# Fitting a minibinder to phosphohistidine phosphatase

This site on phosphohistidine phosphatase posed a problem of mixed chemistry. Methionine, proline and alanine offered nonpolar surface, but a glutamine and an aspartate lay among them. Covering such polar groups displaces water, a cost that a binder can offset by supplying new hydrogen bonds.

Target sequence: MSAHHKKRLVLMRHAKADWPGGVADHERPLEERGHREAPLAGKWLLKHNIVPDFILCSSSLRTRQTCTWVCSELGEKAPTPKLEDGLYGASALRMLAVINHVPDTVTTLMVISHMPGVQDLAMHLASRDSNHDAYMDAATRFPTSGLTVLETEKPWAELDGQDARLTHFKVPRAH

Starting minibinder, 63 residues: MKVSYSMVVPEDVFEKYKDILEGASIDLVKLGFGSYYVRTSEEVFEKFMKESGVEVKHAKYEH

Predicted structure:
């Protein structure tokens, strides 16, 4: 199976969140900028024909709201996202462990999570044949709504490090 | 709320200031093209900037 198909992994940091007084971190909502920028990520994915067939989303409000915006833009093609408590505040290693359990029938996986895990994981997985500009830009900064796209021919269970080609880094911006 | 910094540090700079960066980094990856990706606390970042005087690409993150 895996030898015949290239798999894609989209790692996305949630959009810009607010912190209203008296609100626990897990329940922080997106702020206005986050609501404007999250759909731009979905539009970018659709435009580049990078449409996930499986979405793992951290259980926090800000990641759920980001996910809702992305799926709204993907429209009828959007899968039903799976909420994963284990992605909330997850390290790169914890995120990778969650990814390693994804069924190999998934060809385009999207993960919506938090710093620092999303950036750390992208850098750990990125192989030496990655797109130089995308790779160095993603290493330099990973702002809210930012996403990377990585490609691999390995089963999800076998992703380990330096075994996925980082092809894109996109930070969606509103004018 | 935790704060961290990411840095892209040229290999020669990393080796020179290894005592600061390696022992106290939260995450460390050898990148291609002669650089390291380093994640540090604010304390370590500030010490590195002060002692090295080297400008490196960096970003601050609140978690």
């Amino acid at each position: 199976m895996s030898a015949h198909h290239k798999k894609r992994l989209v790692l996305m940091r949630h959009a810009k969140a607010d912190w209203p007084g008296g609100v626990a971190d897990h329940e922080r909502p997106l702020e206005e900028r986050g609501h404007r920028e999250a759909p731009l990520a979905g539009k970018w994915l659709l435009k580049h024909n990078i449409v996930p067939d499986f979405i793992l989303c951290s259980s926090s409000l800000r990641t759920r709201q980001t996910c809702t915006w992305v799926c709204s833009e993907l429209g009828e093609k959007a899968p039903t996202p799976k909420l994963e408590d284990g992605l909330y505040g997850a390290s790169a290693l914890r995120m990778l462990a969650v990814i390693n359990h994804v069924p190999d029938t998934v060809t385009t996986l999207m993960v919506i999570s938090h710093m620092p895990g999303v950036q750390d994981l992208a850098m750990h997985l990125a192989s030496r044949d990655s797109n130089h500009d995308a790779y160095m830009d993603a290493a330099t900064r990973f702002p809210t709504s930012g996403l990377t796209v990585l490609e691999t021919e390995k089963p999800w269970a076998e992703l380990d490090g330096q075994d996925a080609r980082l092809t894109h880094f996109k930070v969606p911006r509103a004018h | 709320m935790k704060v961290s910094y990411s840095m892209v540090v040229p290999e020669d700079v990393f080796e020179k200031y290894k005592d600061i960066l390696e022992g106290a980094s939260i995450d460390l990856v050898k990148l291609g093209f002669g650089s390291y990706y380093v994640r540090t606390s604010e304390e370590v970042f500030e010490k590195f900037m002060k002692e090295s005087g080297v400008e490196v690409k960096h970003a601050k993150y609140e978690h």

The binder met the target mainly through its strands. Binder Y37 and R39, on strand 3, engaged target Q119 and D120, strand 2 ran past target M123, H124 and Y135, and binder Y61, on strand 4, reached target M115 and F142. All structures and outcomes here were computed, and none was checked by experiment. Each step edited the current lead, meaning the best binder so far, and was judged against it.

## The strands facing target Q119 and D120

Step 1, I26F+D27H, was predicted to stabilize the complex. On strand 2, binder D27 had placed its negative charge beside target D120. Histidine removed that pairing, lay against target L93, D120 and H124, and hydrogen-bonded to H124. Binder position 26 had no lasting contact before or after, so relief of repulsion was a plausible explanation, although this step did not separate the edits. Both were kept.

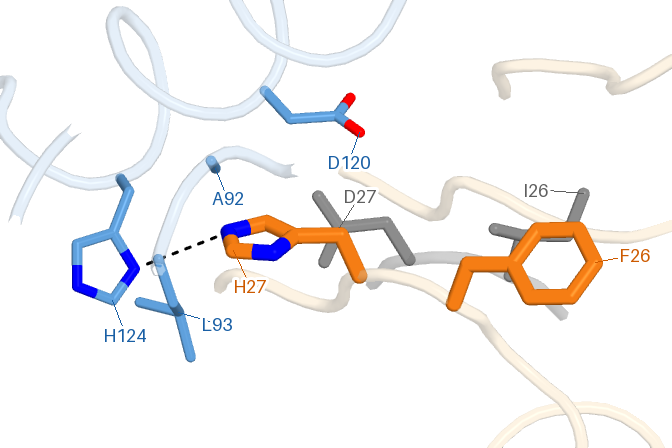
D27H+I26F near target L93, D120 and H124, with old side chains in gray, new ones in orange and target residues in blue. In every panel, a dashed line is a polar contact in that particular model; the text counts only contacts that most of the models share.

With K30R+R39H+H58Y in step 2, the modelled interaction got much stronger. Binder H39 gave up arginine's salt bridge to target D120 but hydrogen-bonded to both Q119 and D120, while staying against P116. Binder position 30 lost a backbone hydrogen bond to target Q162, and position 58 remained out of steady contact. Elsewhere, binder S6, F26 and A59 gained contacts with target Q119, P116 and R141, respectively. No single edit could yet take the credit, and all three entered the current lead.

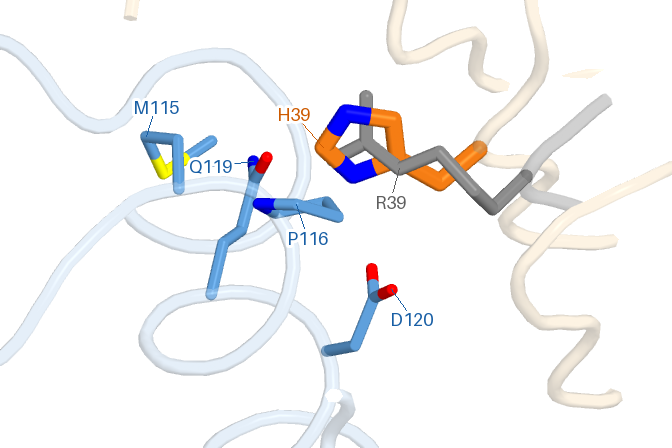
R39H beside target M115, P116, Q119 and D120.

Step 3 tried Y61H, which was expected to reduce affinity. The binder's tyrosine had nestled among target M115, Q119, R141 and F142, hydrogen-bonding to Q119 and the F142 backbone. Histidine retained the Q119 bond but lost the backbone bond and the packing against Q119, perhaps because of its shorter reach. Tyrosine stayed.

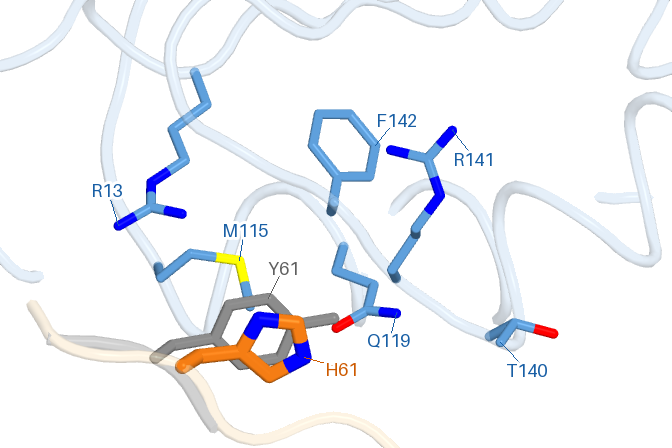
Y61H among target M115, Q119, R141 and F142.

M1W+F26H+H39F, in step 4, was computed to be strongly unfavorable and was dropped. Binder F39 still covered target P116 and D120, but its ring could not hydrogen-bond to Q119 or D120, which may have left those groups poorly satisfied. Binder position 26 also lost its contact with target P116, while the binder's loop residue W1 found no steady partner.

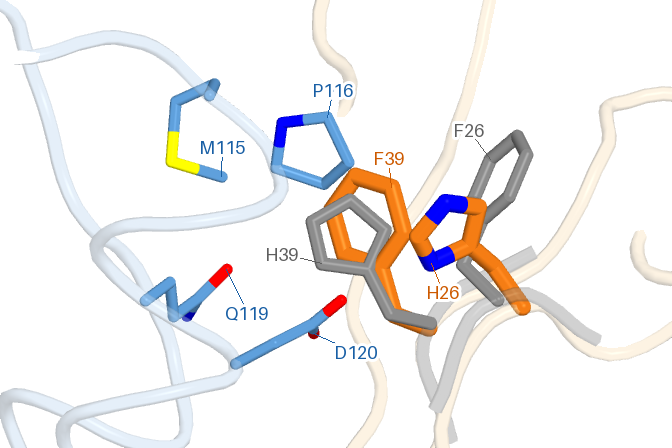
H39F+F26H with target M115, P116, Q119 and D120.

## The flanks at target Y135 and F142

In step 5, S35L was expected to enhance affinity, and it joined the current lead. The serine on binder strand 3 had made no lasting contact, and leucine only grazed target M136. Binder L31, however, gained a backbone hydrogen bond to target Y135. Leucine may have helped settle the neighboring strand, since its own contact seemed too slight to explain the result.

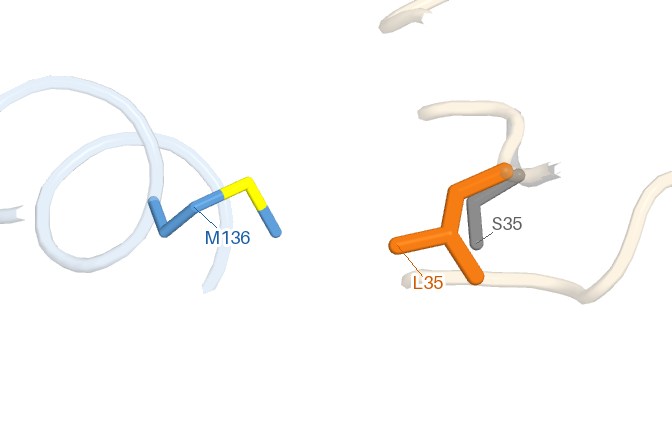
S35L next to target M136.

The step 6 variant, M1W+K2M+Y61N, was predicted to bind far more weakly and was set aside. Binder N61 touched only target M115, losing tyrosine's hydrogen bonds and the rest of its packing. In the binder's opening loop, W1 reached target D25 and M2 made no steady contact. Removal of the ring at position 61 was the likeliest cause, though it was not tested alone.

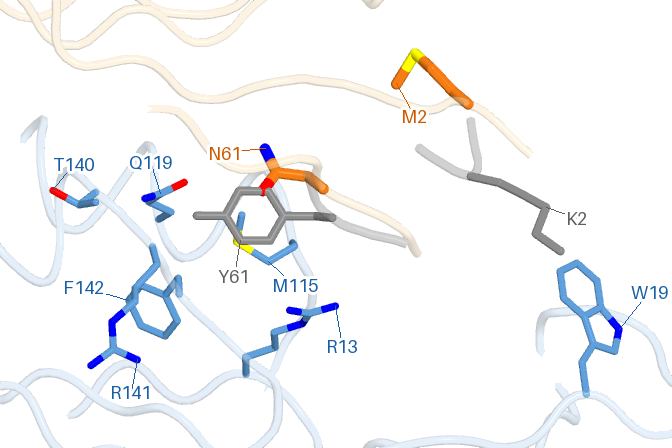
Y61N+K2M with target W19, M115, Q119, R141 and F142.

Step 7, L31P+Y61F, was predicted to destabilize the complex severely. The variant could not be placed reliably on the target, so its contacts were unknown. Proline lacks a backbone NH and tends to disrupt strands, which could have disturbed the binder's hold on target Y135, while phenylalanine removed the hydroxyl of binder Y61. Either might have been responsible, and neither was kept.

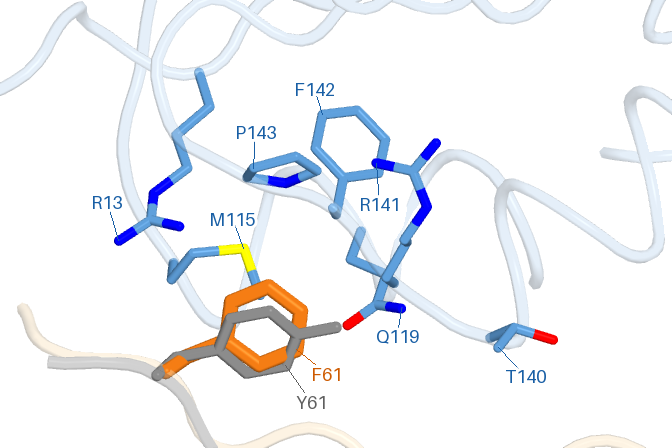
Y61F, overlaid on the earlier design's pose, near target M115, Q119, R141 and F142.

The modelled interaction got much weaker with L31S in step 8. Binder L31 had spanned target Y135 and A139 and formed a backbone hydrogen bond to Y135. Serine preserved only the packing against Y135. This suggested that the patch needed a nonpolar side chain large enough to reach both residues, and leucine remained.

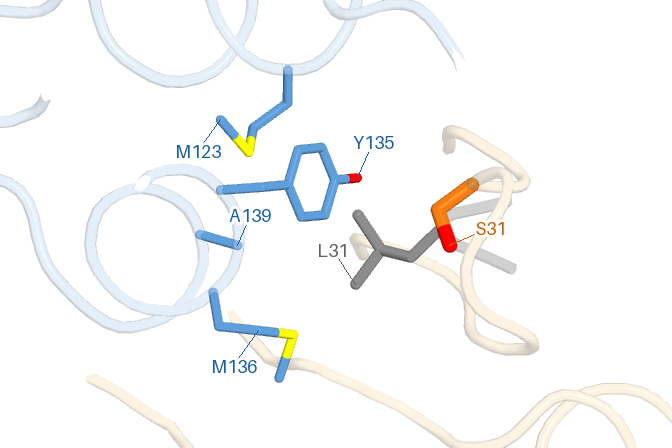
L31S facing target M123, Y135, M136 and A139.

## Binder strand 4 and its neighbors

Step 9, E62D, left predicted affinity essentially unchanged. Both binder residues hydrogen-bonded to target R13 through their backbone, which probably explained why shortening the acidic side chain mattered little. The current lead retained E62.

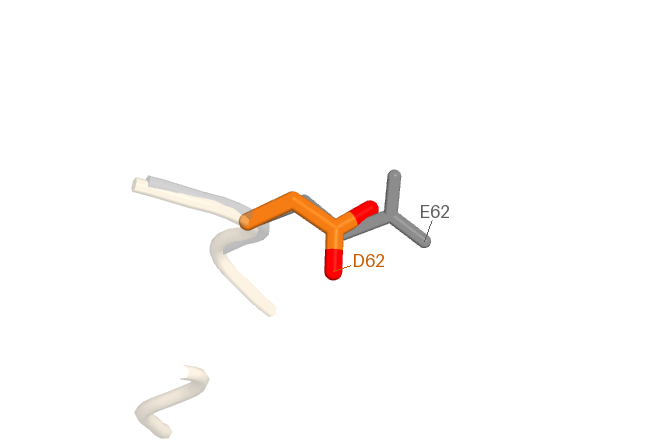
E62D, with no target residue close enough to be drawn.

Step 10 returned to Y61H, now alongside binder L35, and the edit was computed to be roughly neutral. Histidine lay against target M115, R141 and F142 but made neither of tyrosine's hydrogen bonds. The contacts did not explain why this was tolerated here and unfavorable in step 3. The edit was not adopted.

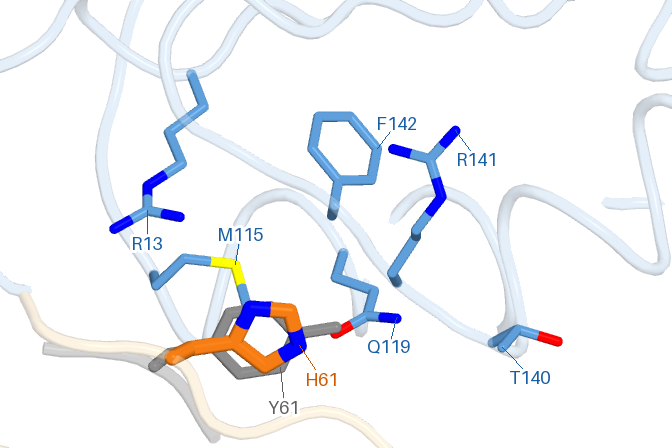
Y61H beside target M115, Q119, R141 and F142.

For K2A+S4D+A59E in step 11, a large reduction in affinity was expected. The edited binder positions hardly changed their contacts: 2 had no steady partner, 4 brushed target P116, and 59 rested on target R141 without forming a salt bridge. The losses came elsewhere, between binder F26 and target P116, and in the contacts of binder H39 and Y61 with target Q119. The added negative charge may have shifted the fit, but the cause was unresolved, and the edits were discarded.

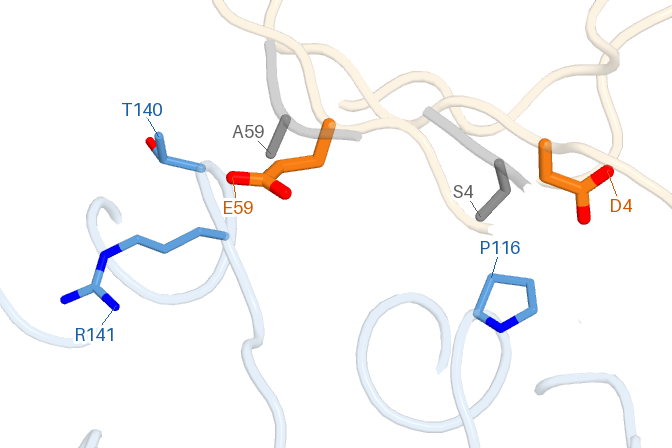
A59E+S4D with target P116, T140 and R141.

## The surface from target M115 to H124

Step 12 combined S4M+H39F and was computed to be highly unfavorable. No dependable bound arrangement emerged. As in step 4, phenylalanine could not have supplied the hydrogen bonds of binder H39 to target Q119 and D120, although a bulkier residue on binder strand 1, near target P116, might also have interfered. The current lead stood.

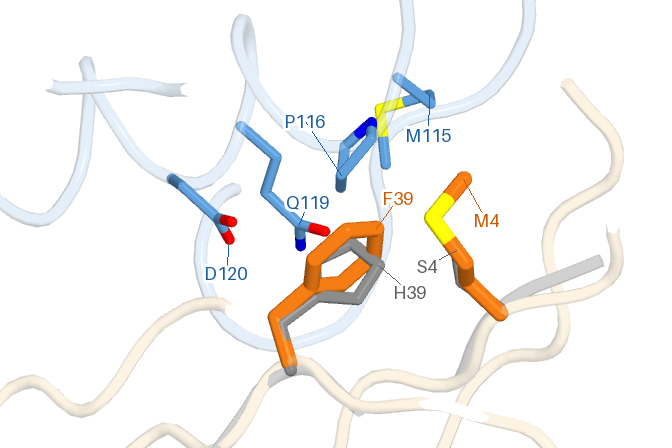
H39F+S4M, overlaid on the earlier design's pose, with target M115, P116, Q119 and D120.

Y61F alone, in step 13, was predicted to destabilize the complex greatly and was rejected. Removing just the hydroxyl left the binder without a reliable placement, so this edit could have sufficed for the result of step 7. Yet histidine had been tolerated in step 10 without tyrosine's bonds to target Q119 and F142. A cautious inference was that the position preferred a ring with a polar group, without strictly requiring those particular bonds.

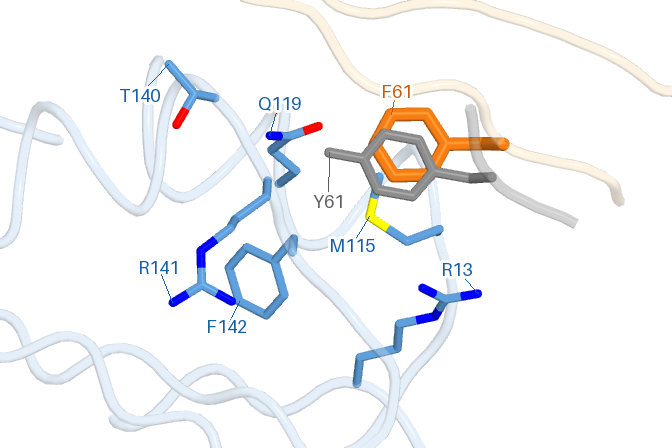
Y61F among target M115, Q119, R141 and F142.

Step 14 made the reversion H39R, and the modelled interaction became far weaker. Arginine restored the salt bridge to target D120 and still bonded to Q119, but binder F26, L31 and A59 lost their packing against target P116, A139 and R141. Compact, polar histidine apparently let the surrounding strands sit closer, which outweighed a charge pair. This pointed to R39H as a major contributor in step 2, and H39 stayed.

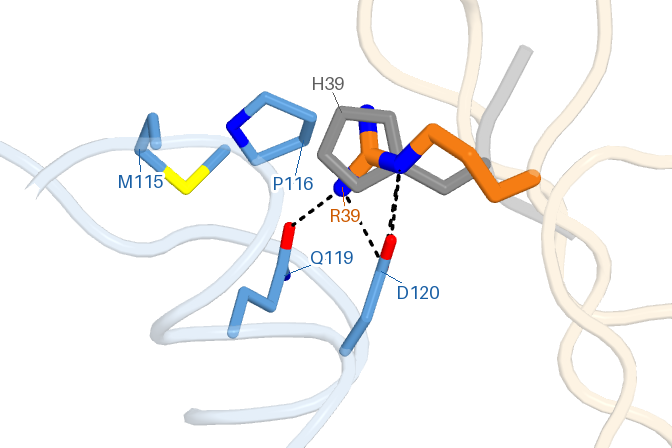
H39R beside target M115, P116, Q119 and D120.

With H27E+L31M+Y37L in step 15, the design was predicted to bind more weakly. Binder E27 returned a negative charge to the vicinity of target D120. Binder L37 lost tyrosine's hydrogen bonds to target Q119 and D120, along with its packing against D120 and A139. Binder M31 still spanned target Y135 and A139, though without the backbone bond. These effects could not be separated, and none of the edits was carried forward.

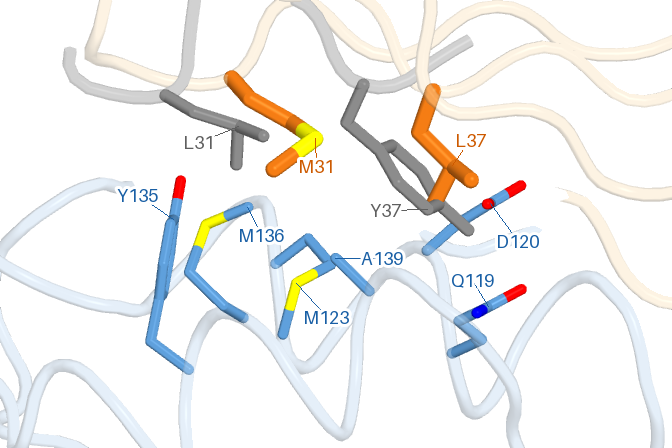
Y37L+L31M with target Q119, D120, M123, Y135 and A139.

Step 16, L35I+Y37W, was expected to reduce affinity sharply, and it yielded no trustworthy bound structure. Binder Y37 had combined hydrogen bonds to target Q119 and D120 with nonpolar contact at M123 and A139. Tryptophan may have been too bulky for that space, though the isoleucine on the same strand could have contributed. Both edits were dropped.

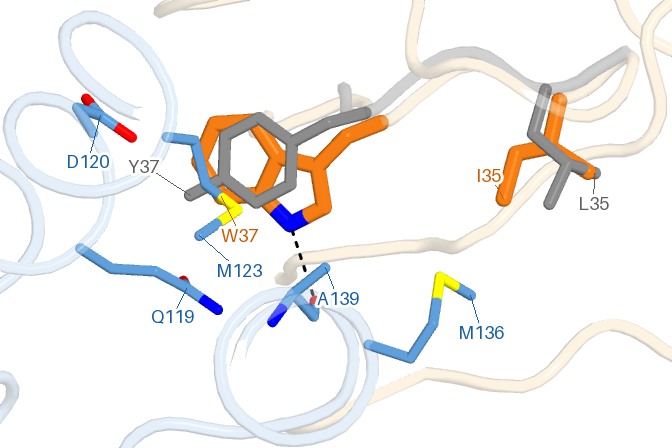
Y37W+L35I near target Q119, D120, M123, M136 and A139.

In step 17, the reversion H27D was computed to be unfavorable, so histidine was retained. Binder D27 lost the packing and hydrogen bond to target H124 and again sat close to the like charge of target D120. This isolated one edit from step 1 and, together with the glutamate in step 15, suggested that an acid was poorly suited here.

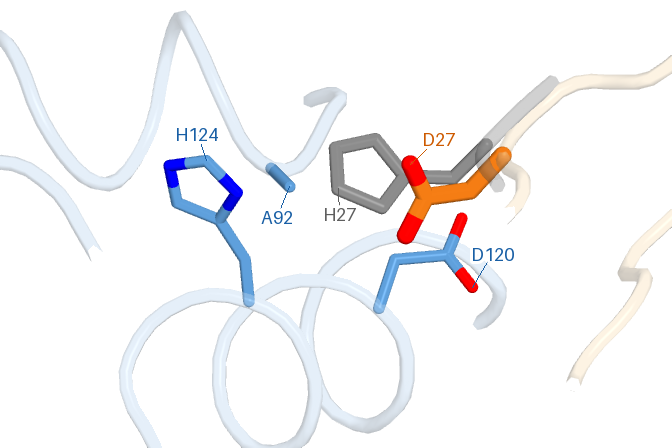
H27D with target A92, D120 and H124.

## The interface as a whole

The best design overall came from step 5 and carried I26F+D27H+K30R+S35L+R39H+H58Y. It was predicted to bind far more tightly than the starting design, with a confidently modelled interface.

Final sequence: MKVSYSMVVPEDVFEKYKDILEGASFHLVRLGFGLYYVHTSEEVFEKFMKESGVEVKYAKYEH

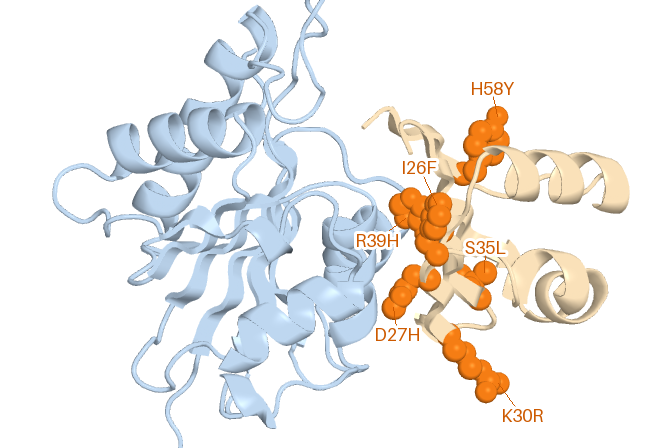
The final complex, with the target in pale blue, the binder in pale orange and side chains that differ from the start as orange spheres.

At the center, the predictions favored binder rings that could both pack and hydrogen-bond: H39 and Y37 against target Q119 and D120, and Y61 among target M115, Q119, R141 and F142. The case for Y37 was less direct, because it was never edited alone. Around that center, they favored binder H27 beside target D120 and H124, a sizable nonpolar residue such as binder L31 across target Y135 and A139, and leucine over serine at binder position 35.

The binder edits to avoid, by these predictions, were an acid at 27, serine at 31, arginine at 39 and phenylalanine at 61, where histidine was at best neutral. Proline at 31, leucine or tryptophan at 37, phenylalanine at 39 and asparagine at 61 were also suspect, though seen only in combinations. Overall, the models favored close packing with a suitably sized polar partner for target Q119 and D120, even at the price of a salt bridge.